# Reading a minibinder's interface with NADH-quinone oxidoreductase subunit C

The binder covered a mostly helical face of NADH-quinone oxidoreductase subunit C from Neisseriaceae, along with a neighboring loop and the target's N-terminus. This surface mixed aromatic and aliphatic side chains with charged groups and exposed backbone.

Target sequence: MTEQELVRRFHQALTDISALAEAIGELHWKRAFFDKAARTLENESLPFEERLELACEQSHVFGGMGSWNDSPPFSAHEHGLSDEFEKTTSTLYEIRSTAMVHLRWKSGK

Starting binder, 81 residues: MLLTGKQYEMREKFLLILAKYFTKYFKKYKDTLSFDEIMKKAIKELFEKHPEVKKYFKDEDEVFKSATEPFKSLYEFMMAA

A model of the two together, with the target as the first chain:
Amino acid sequence: MTEQELVRRFHQALTDISALAEAIGELHWKRAFFDKAARTLENESLPFEERLELACEQSHVFGGMGSWNDSPPFSAHEHGLSDEFEKTTSTLYEIRSTAMVHLRWKSGK
Amino acid sequence: MLLTGKQYEMREKFLLILAKYFTKYFKKYKDTLSFDEIMKKAIKELFEKHPEVKKYFKDEDEVFKSATEPFKSLYEFMMAA
């Protein structure tokens, strides 16, 4: 996978989860995290590694209380979108994992 | 499958630890072992050094399945470098 393909996949995952967040009425998550991270990936004035690292930080939505996995799964359920929520969330997690292991390798070279 | 936020967080941390072991075994074995064989060595060490991983992954096979996409991508970068 090229660096350009990694950015493309990360951007696509962010765009998809942003659309989901809107569909389930989670506009704070859409604006503050997913769209923000997508704009960072679009910012070609930043070096590749900086774009990737900052987007990973901005999309760090996982964790305990108050995280993306706290109340938003209930919002998705209320809209009949639980399966889409699980798939889209898993896709973002996987591409973030790919980006983070890449950054770890580059920093430890 | 939908994981809790804590499970996602901890799984991510273990994948970063796994990246350390994978890089070590890649440097040592890239000319003699396959991706799968290098991954299995790295995962075995993850479970030996960090047995708490079992709280978040069922077994070594689940780690292998979860890590394949990110680590196959990393492997291709490393082979091309």

All structures and binding outcomes here were computed, and none was measured.

The binder's opening loop and helix 1 ran from target Glu86 and Gly63 past Tyr93 to Val101, while helix 4 lay along target Ser97, Thr98, Val101 and Trp105. Each mutant was compared with its parent, the best design up to that point.

## Helix 4 and the opening loop

With binder glutamate 69 changed to leucine, predicted affinity rose above the parent's. Glu69 had formed a salt bridge with target Arg9, whereas Leu69 rested against target Glu94. Exposed salt bridges often barely repay the cost of shedding water, so nonpolar contact may have been worth more. Leu69 was carried forward.

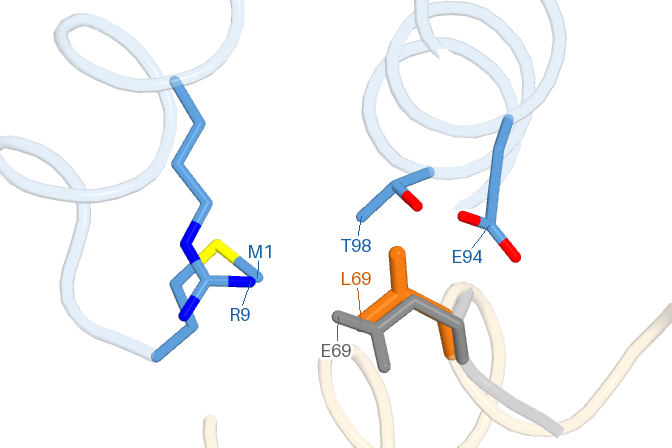
Glutamate 69 to leucine near target Arg9 and Glu94, with the old side chain gray, the new one orange and target residues blue. In every panel, a dashed line is a polar contact in that particular model; the text follows the consensus of the predictions, so the two can differ.

For binder proline 70 to isoleucine, the takeaway was that modelled binding deteriorated. Ile70 kept proline's contacts with target Ser97 and Thr98 and added Val101, but binder Phe77 and Ala81 lost touch with target Leu6 and Trp105, respectively. The bulkier residue may have displaced the end of the helix. Pro70 stayed.

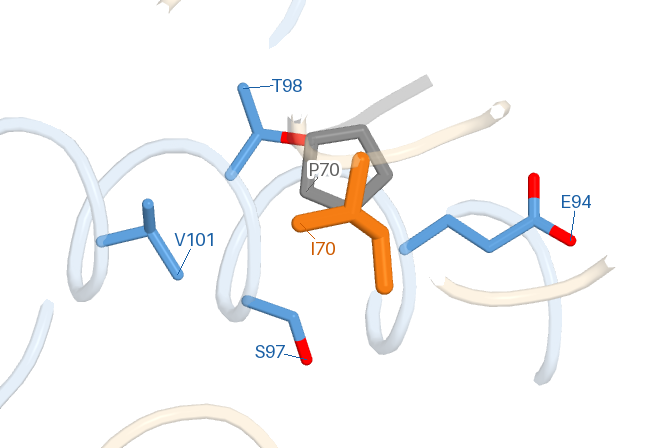
Proline 70 to isoleucine beside target Ser97, Thr98 and Val101.

Switching binder methionine 1 to asparagine left an about equally good binder in the prediction. A backbone hydrogen bond to target Glu86 gave way to packing, while binder Leu2 stopped packing there and Leu3 lost its bond to target Asn69. The loop seemed to tolerate some rearrangement, and the parent was retained.

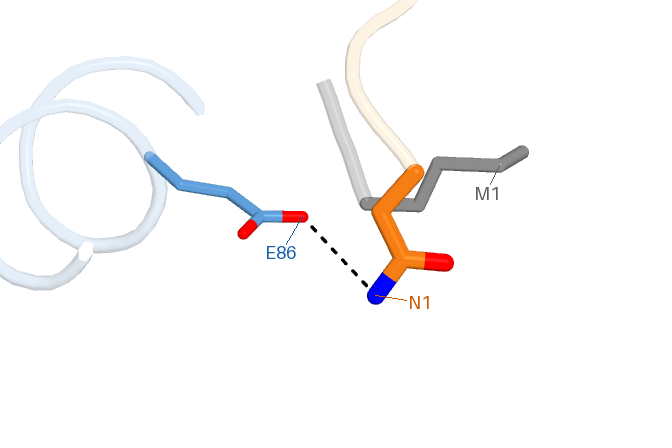
Methionine 1 to asparagine beside target Glu86.

## Along the target helix from Tyr93 to Trp105

Under the substitution of binder glutamate 12 to aspartate, computed affinity moved downward. Asp12 preserved the salt bridge to target Arg96, hydrogen-bonded to Tyr93 and Ser97, and touched Met100, so the contacts alone did not explain the drop. Perhaps the shorter side chain reached its partners with poorer geometry. Glu12 remained.

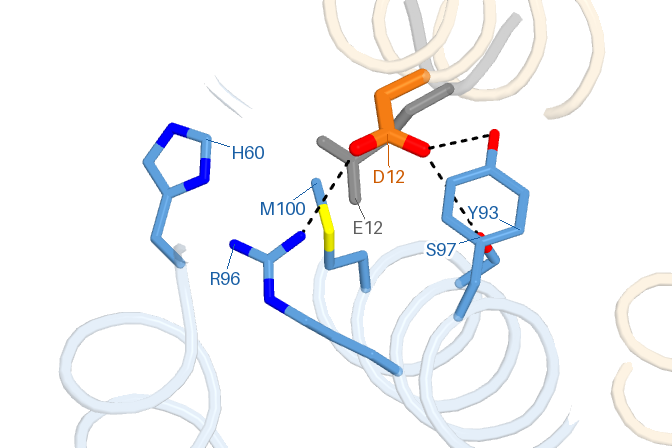
Glutamate 12 to aspartate among target Tyr93, Arg96, Ser97 and Met100.

Leucine 74 to valine in the binder gave what was likely a far poorer binder than the parent. Val74 still met target Val101 and Trp105 and added His102, but binder Leu16 left target Val101, and binder Glu12 and Glu76 lost hydrogen bonds to target Tyr93 and Met1. Valine is shorter and less comfortable in helices, which may have unsettled the fit. Leu74 was kept.

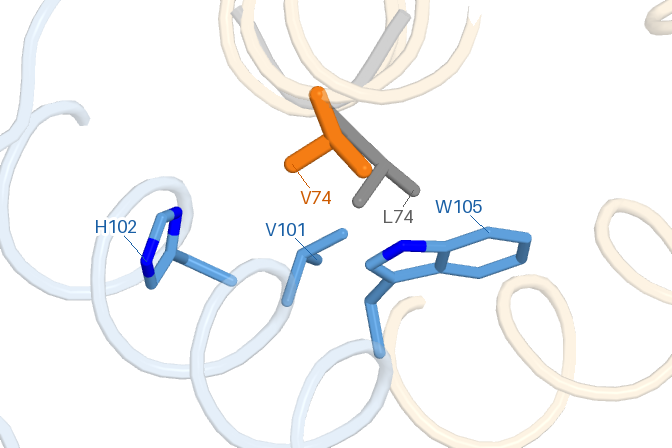
Leucine 74 to valine against target Val101, His102 and Trp105.

With binder leucine 15 to alanine and serine 73 to threonine together, expected affinity climbed above the parent's. Leu15 had only grazed target Tyr93, Ser97 and Val101, and Ala15 just brushed Val101. Thr73 kept serine's contact with target Met1 and added Thr98.

Binder Glu9 and Glu12 also gained target Phe62, and binder Arg11 reached target Tyr93, although Glu12 lost its bond to Tyr93 and binder Leu74 left target Val101. Less crowding or threonine's extra methyl group could have helped, but this mutant could not separate them. Both substitutions entered the parent.

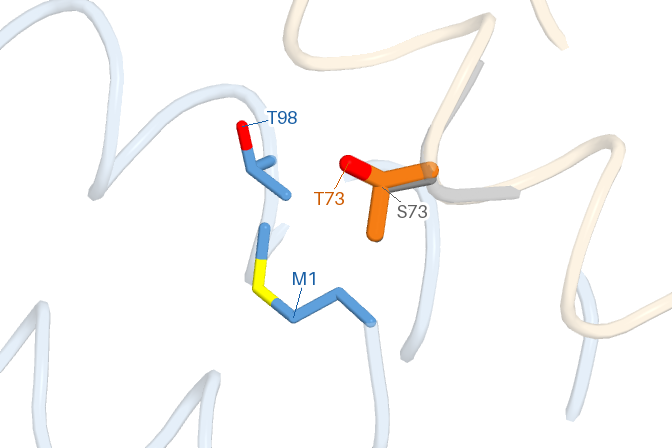
Serine 73 to threonine near target Met1 and Thr98.

## The contact face of helix 1

For binder tyrosine 8 to isoleucine with arginine 11 to lysine, the upshot was that predicted binding deteriorated sharply. Tyr8 had nestled among target Phe62, Asn69, Thr89 and Tyr93, with Arg11 also against Tyr93. The mutant could not be placed reliably and was dropped. Losing the broad aromatic ring was a plausible cause, though neither substitution was tested alone.

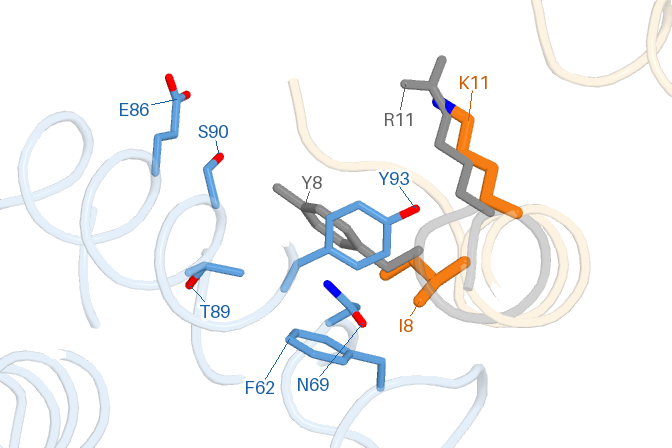
Tyrosine 8 to isoleucine and arginine 11 to lysine, with target Phe62, Asn69, Thr89 and Tyr93.

Changing binder alanine 19 to arginine left a much weaker binder in the model. Ala19 had sat against target Val101, and the mutant had no trustworthy bound arrangement. A long, charged side chain probably could not fit where a methyl group had met a nonpolar surface. Ala19 stayed.

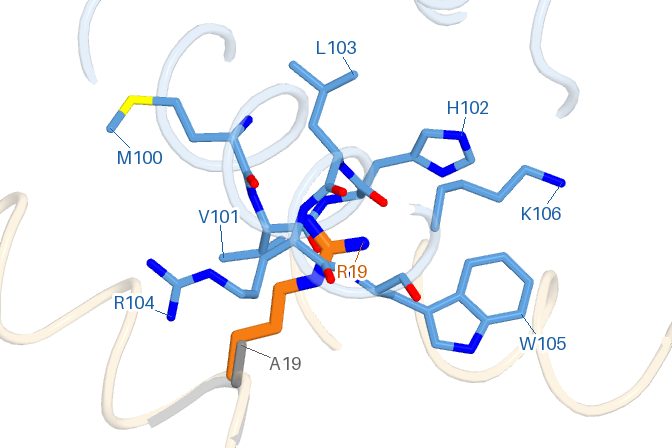
Alanine 19 to arginine, overlaid on the parent's pose near target Val101, Arg104 and Trp105.

Under binder arginine 11 to isoleucine, predicted affinity moved steeply downward. Arg11 had lain against target Tyr93, but Ile11 found no lasting partner, and binder backbone hydrogen bonds to target Glu86, Asn69 and Gly63 disappeared. Arginine's reach may have helped seat this whole end of the binder, and it was retained.

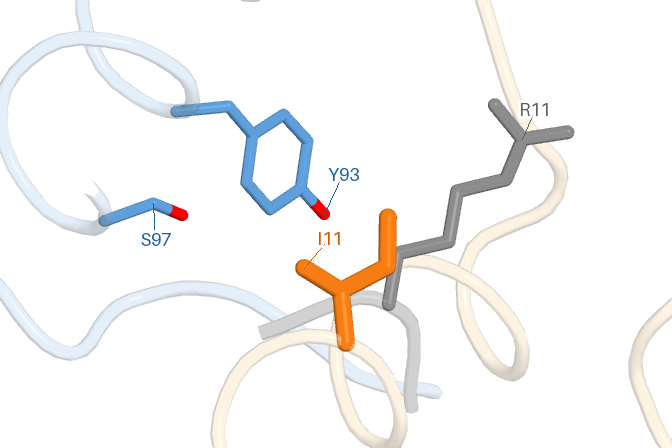
Arginine 11 to isoleucine near target Tyr93 and Ser97.

## Where both helices met the target

Phenylalanine 71 to methionine in the binder produced what was likely a far better binder than the parent. Both side chains touched target Val101, but binder Pro70 and Leu74 now did too, while Ala81 left target Trp105. Slimmer, flexible methionine may have let helix 4 settle around the valine. Met71 was carried forward.

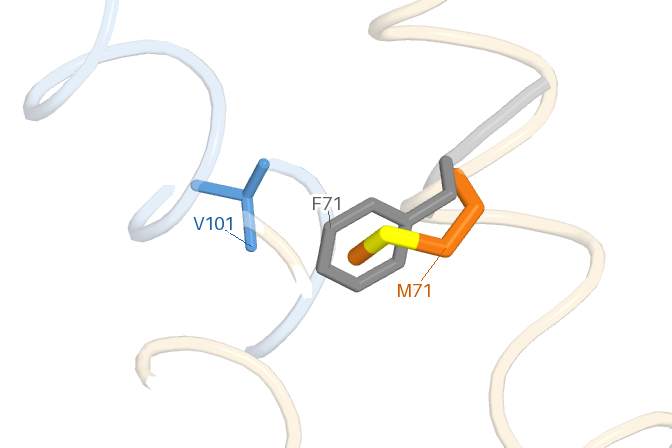
Phenylalanine 71 to methionine beside target Val101.

With binder alanine 15 returned to leucine, computed affinity sank far below the parent's. Leu15 pressed on target Ser97 and Val101, which alanine had only skimmed. Meanwhile, binder backbone bonds to target Asn69 and Gly63 vanished, and binder Tyr8 left target Thr89. The added bulk probably levered helix 1 out of position, arguing for a small residue here, at least alongside Met71. Ala15 stayed.

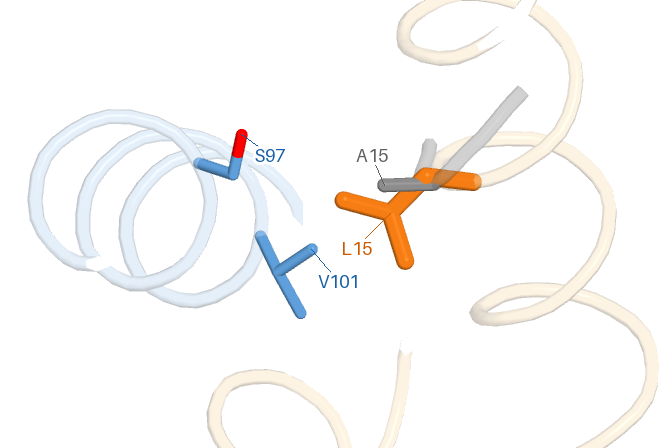
Alanine 15 to leucine facing target Ser97 and Val101.

For binder glutamate 12 to tyrosine, the takeaway was a large loss in modelled binding. Tyr12 kept contact with target Phe62, Tyr93 and Met100 and added Ser97, but replaced the salt bridge to Arg96 with packing and a hydrogen bond. Together with the aspartate mutant, this suggested that both charge and length mattered. Glu12 was kept.

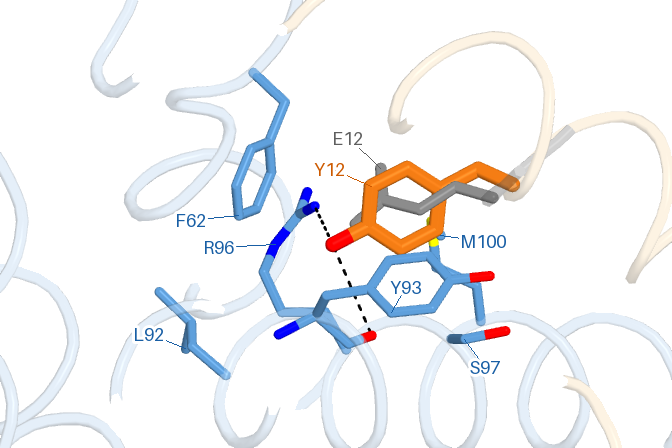
Glutamate 12 to tyrosine among target Phe62, Tyr93, Arg96 and Met100.

## Around the rim of the interface

Swapping binder glutamate 9 to aspartate left predicted binding about as good as before. Either residue lay against target Phe62 and Gly63, so the extra reach seemed unnecessary here. The parent was unchanged.

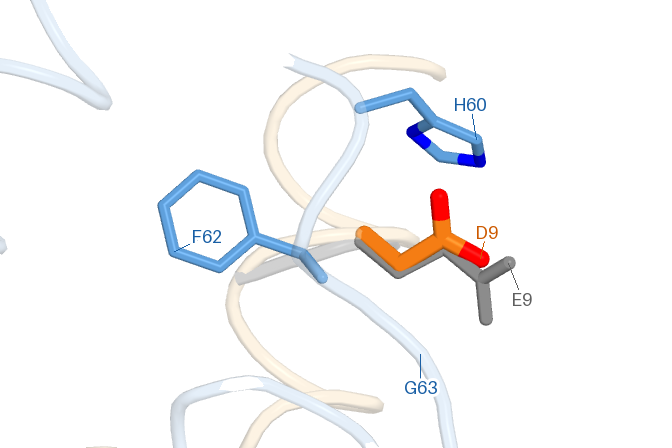
Glutamate 9 to aspartate beside target Phe62 and Gly63.

Under binder methionine 1 to histidine, expected affinity hardly moved. The backbone hydrogen bond to target Glu86 persisted, consistent with a contact that depended little on the side chain. Histidine was not adopted.

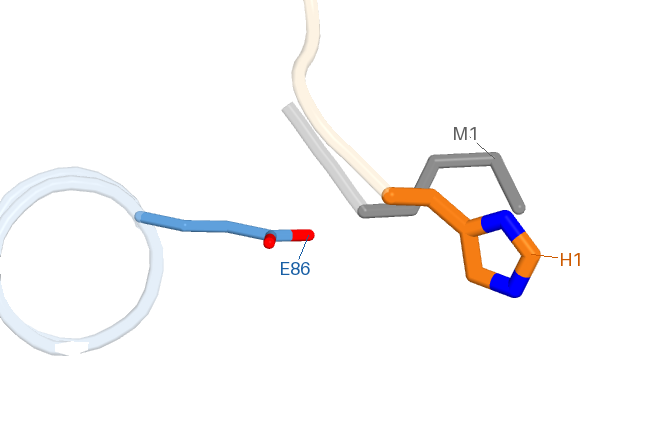
Methionine 1 to histidine near target Glu86.

Leucine 69 to serine in the binder was predicted to make a poorer binder than the parent. Ser69 traded packing against target Glu94 for a hydrogen bond to target Thr98. Leucine had now outranked both a charged and a small polar residue, suggesting that nonpolar bulk suited this spot, and it remained.

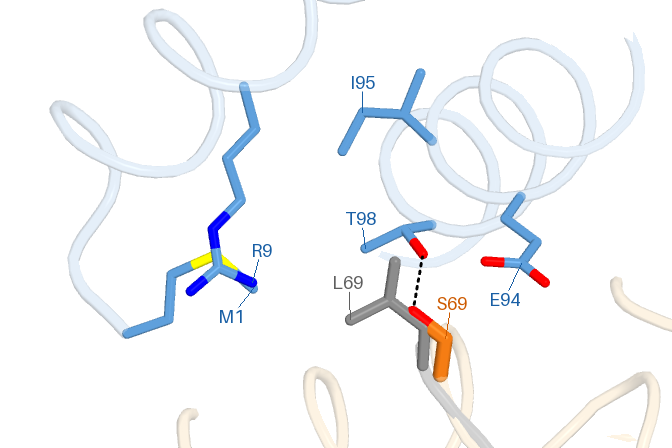
Leucine 69 to serine near target Glu94 and Thr98.

When binder methionine 1 to asparagine was tried on this later parent, computed affinity stayed roughly level. Asn1 kept the backbone bond to target Glu86, although binder Leu2 lost its own. Side-chain identity again seemed unimportant, and methionine stayed.

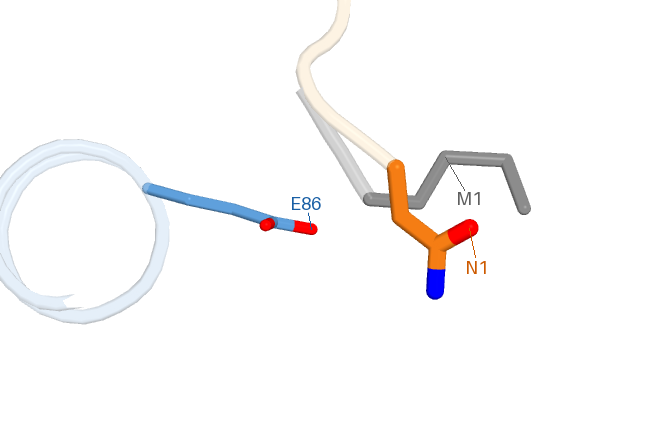
Methionine 1 to asparagine, shown with target Glu86.

For binder valine 63 to alanine, predicted binding held about steady. Neither residue made lasting contact with the target. Small shifts elsewhere may have offset each other, as binder Tyr8 gained a hydrogen bond to target Ser90 and binder Leu3 lost one to target Asn69. Val63 was retained.

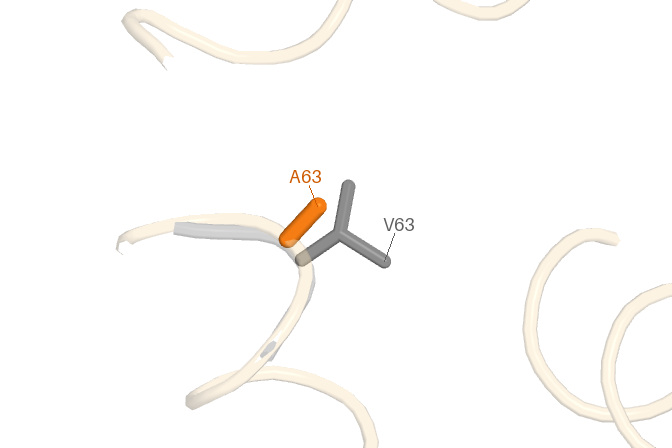
Valine 63 to alanine, with no target residue close enough to be drawn.

## What the predictions favored at this surface

The best design overall carried leucine 15 to alanine, glutamate 69 to leucine, phenylalanine 71 to methionine and serine 73 to threonine. It was predicted to bind far better than the start, with a confidently modelled interface.

Its sequence: MLLTGKQYEMREKFALILAKYFTKYFKKYKDTLSFDEIMKKAIKELFEKHPEVKKYFKDEDEVFKSATLPMKTLYEFMMAA

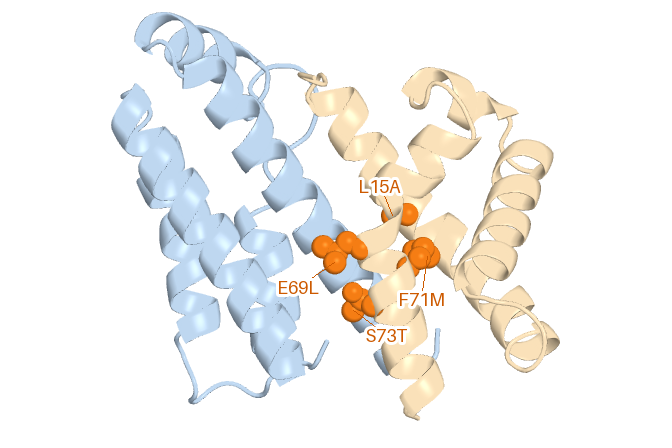
The final complex, with the target pale blue, the binder pale orange and side chains that differ from the start as orange spheres.

On helix 1, the predictions favored a long Arg11 against target Tyr93 and a full-length, acidic Glu12 paired with target Arg96. Aromatic binder Tyr8 covered the patch between target Phe62 and Tyr93, though its contribution was never isolated. Binder positions 15 and 19 did best as small alanines facing target Val101.

On helix 4, they favored nonpolar side chains of the proper shape: Leu69 against target Glu94, and Pro70, flexible Met71 and Leu74 around target Val101. Binder Thr73 met target Thr98, while binder Phe77 and Met78, never varied, covered target Trp105.

Binder positions 1, 9 and 63 tolerated the substitutions tried. The predictions argued against bulk at 15 or 19, beta-branched residues at 11, 70 or 74, polar residues at 69, and a shorter or aromatic residue at 12. Extra local contacts were a poor guide, particularly when the binder lost its hold elsewhere on the target.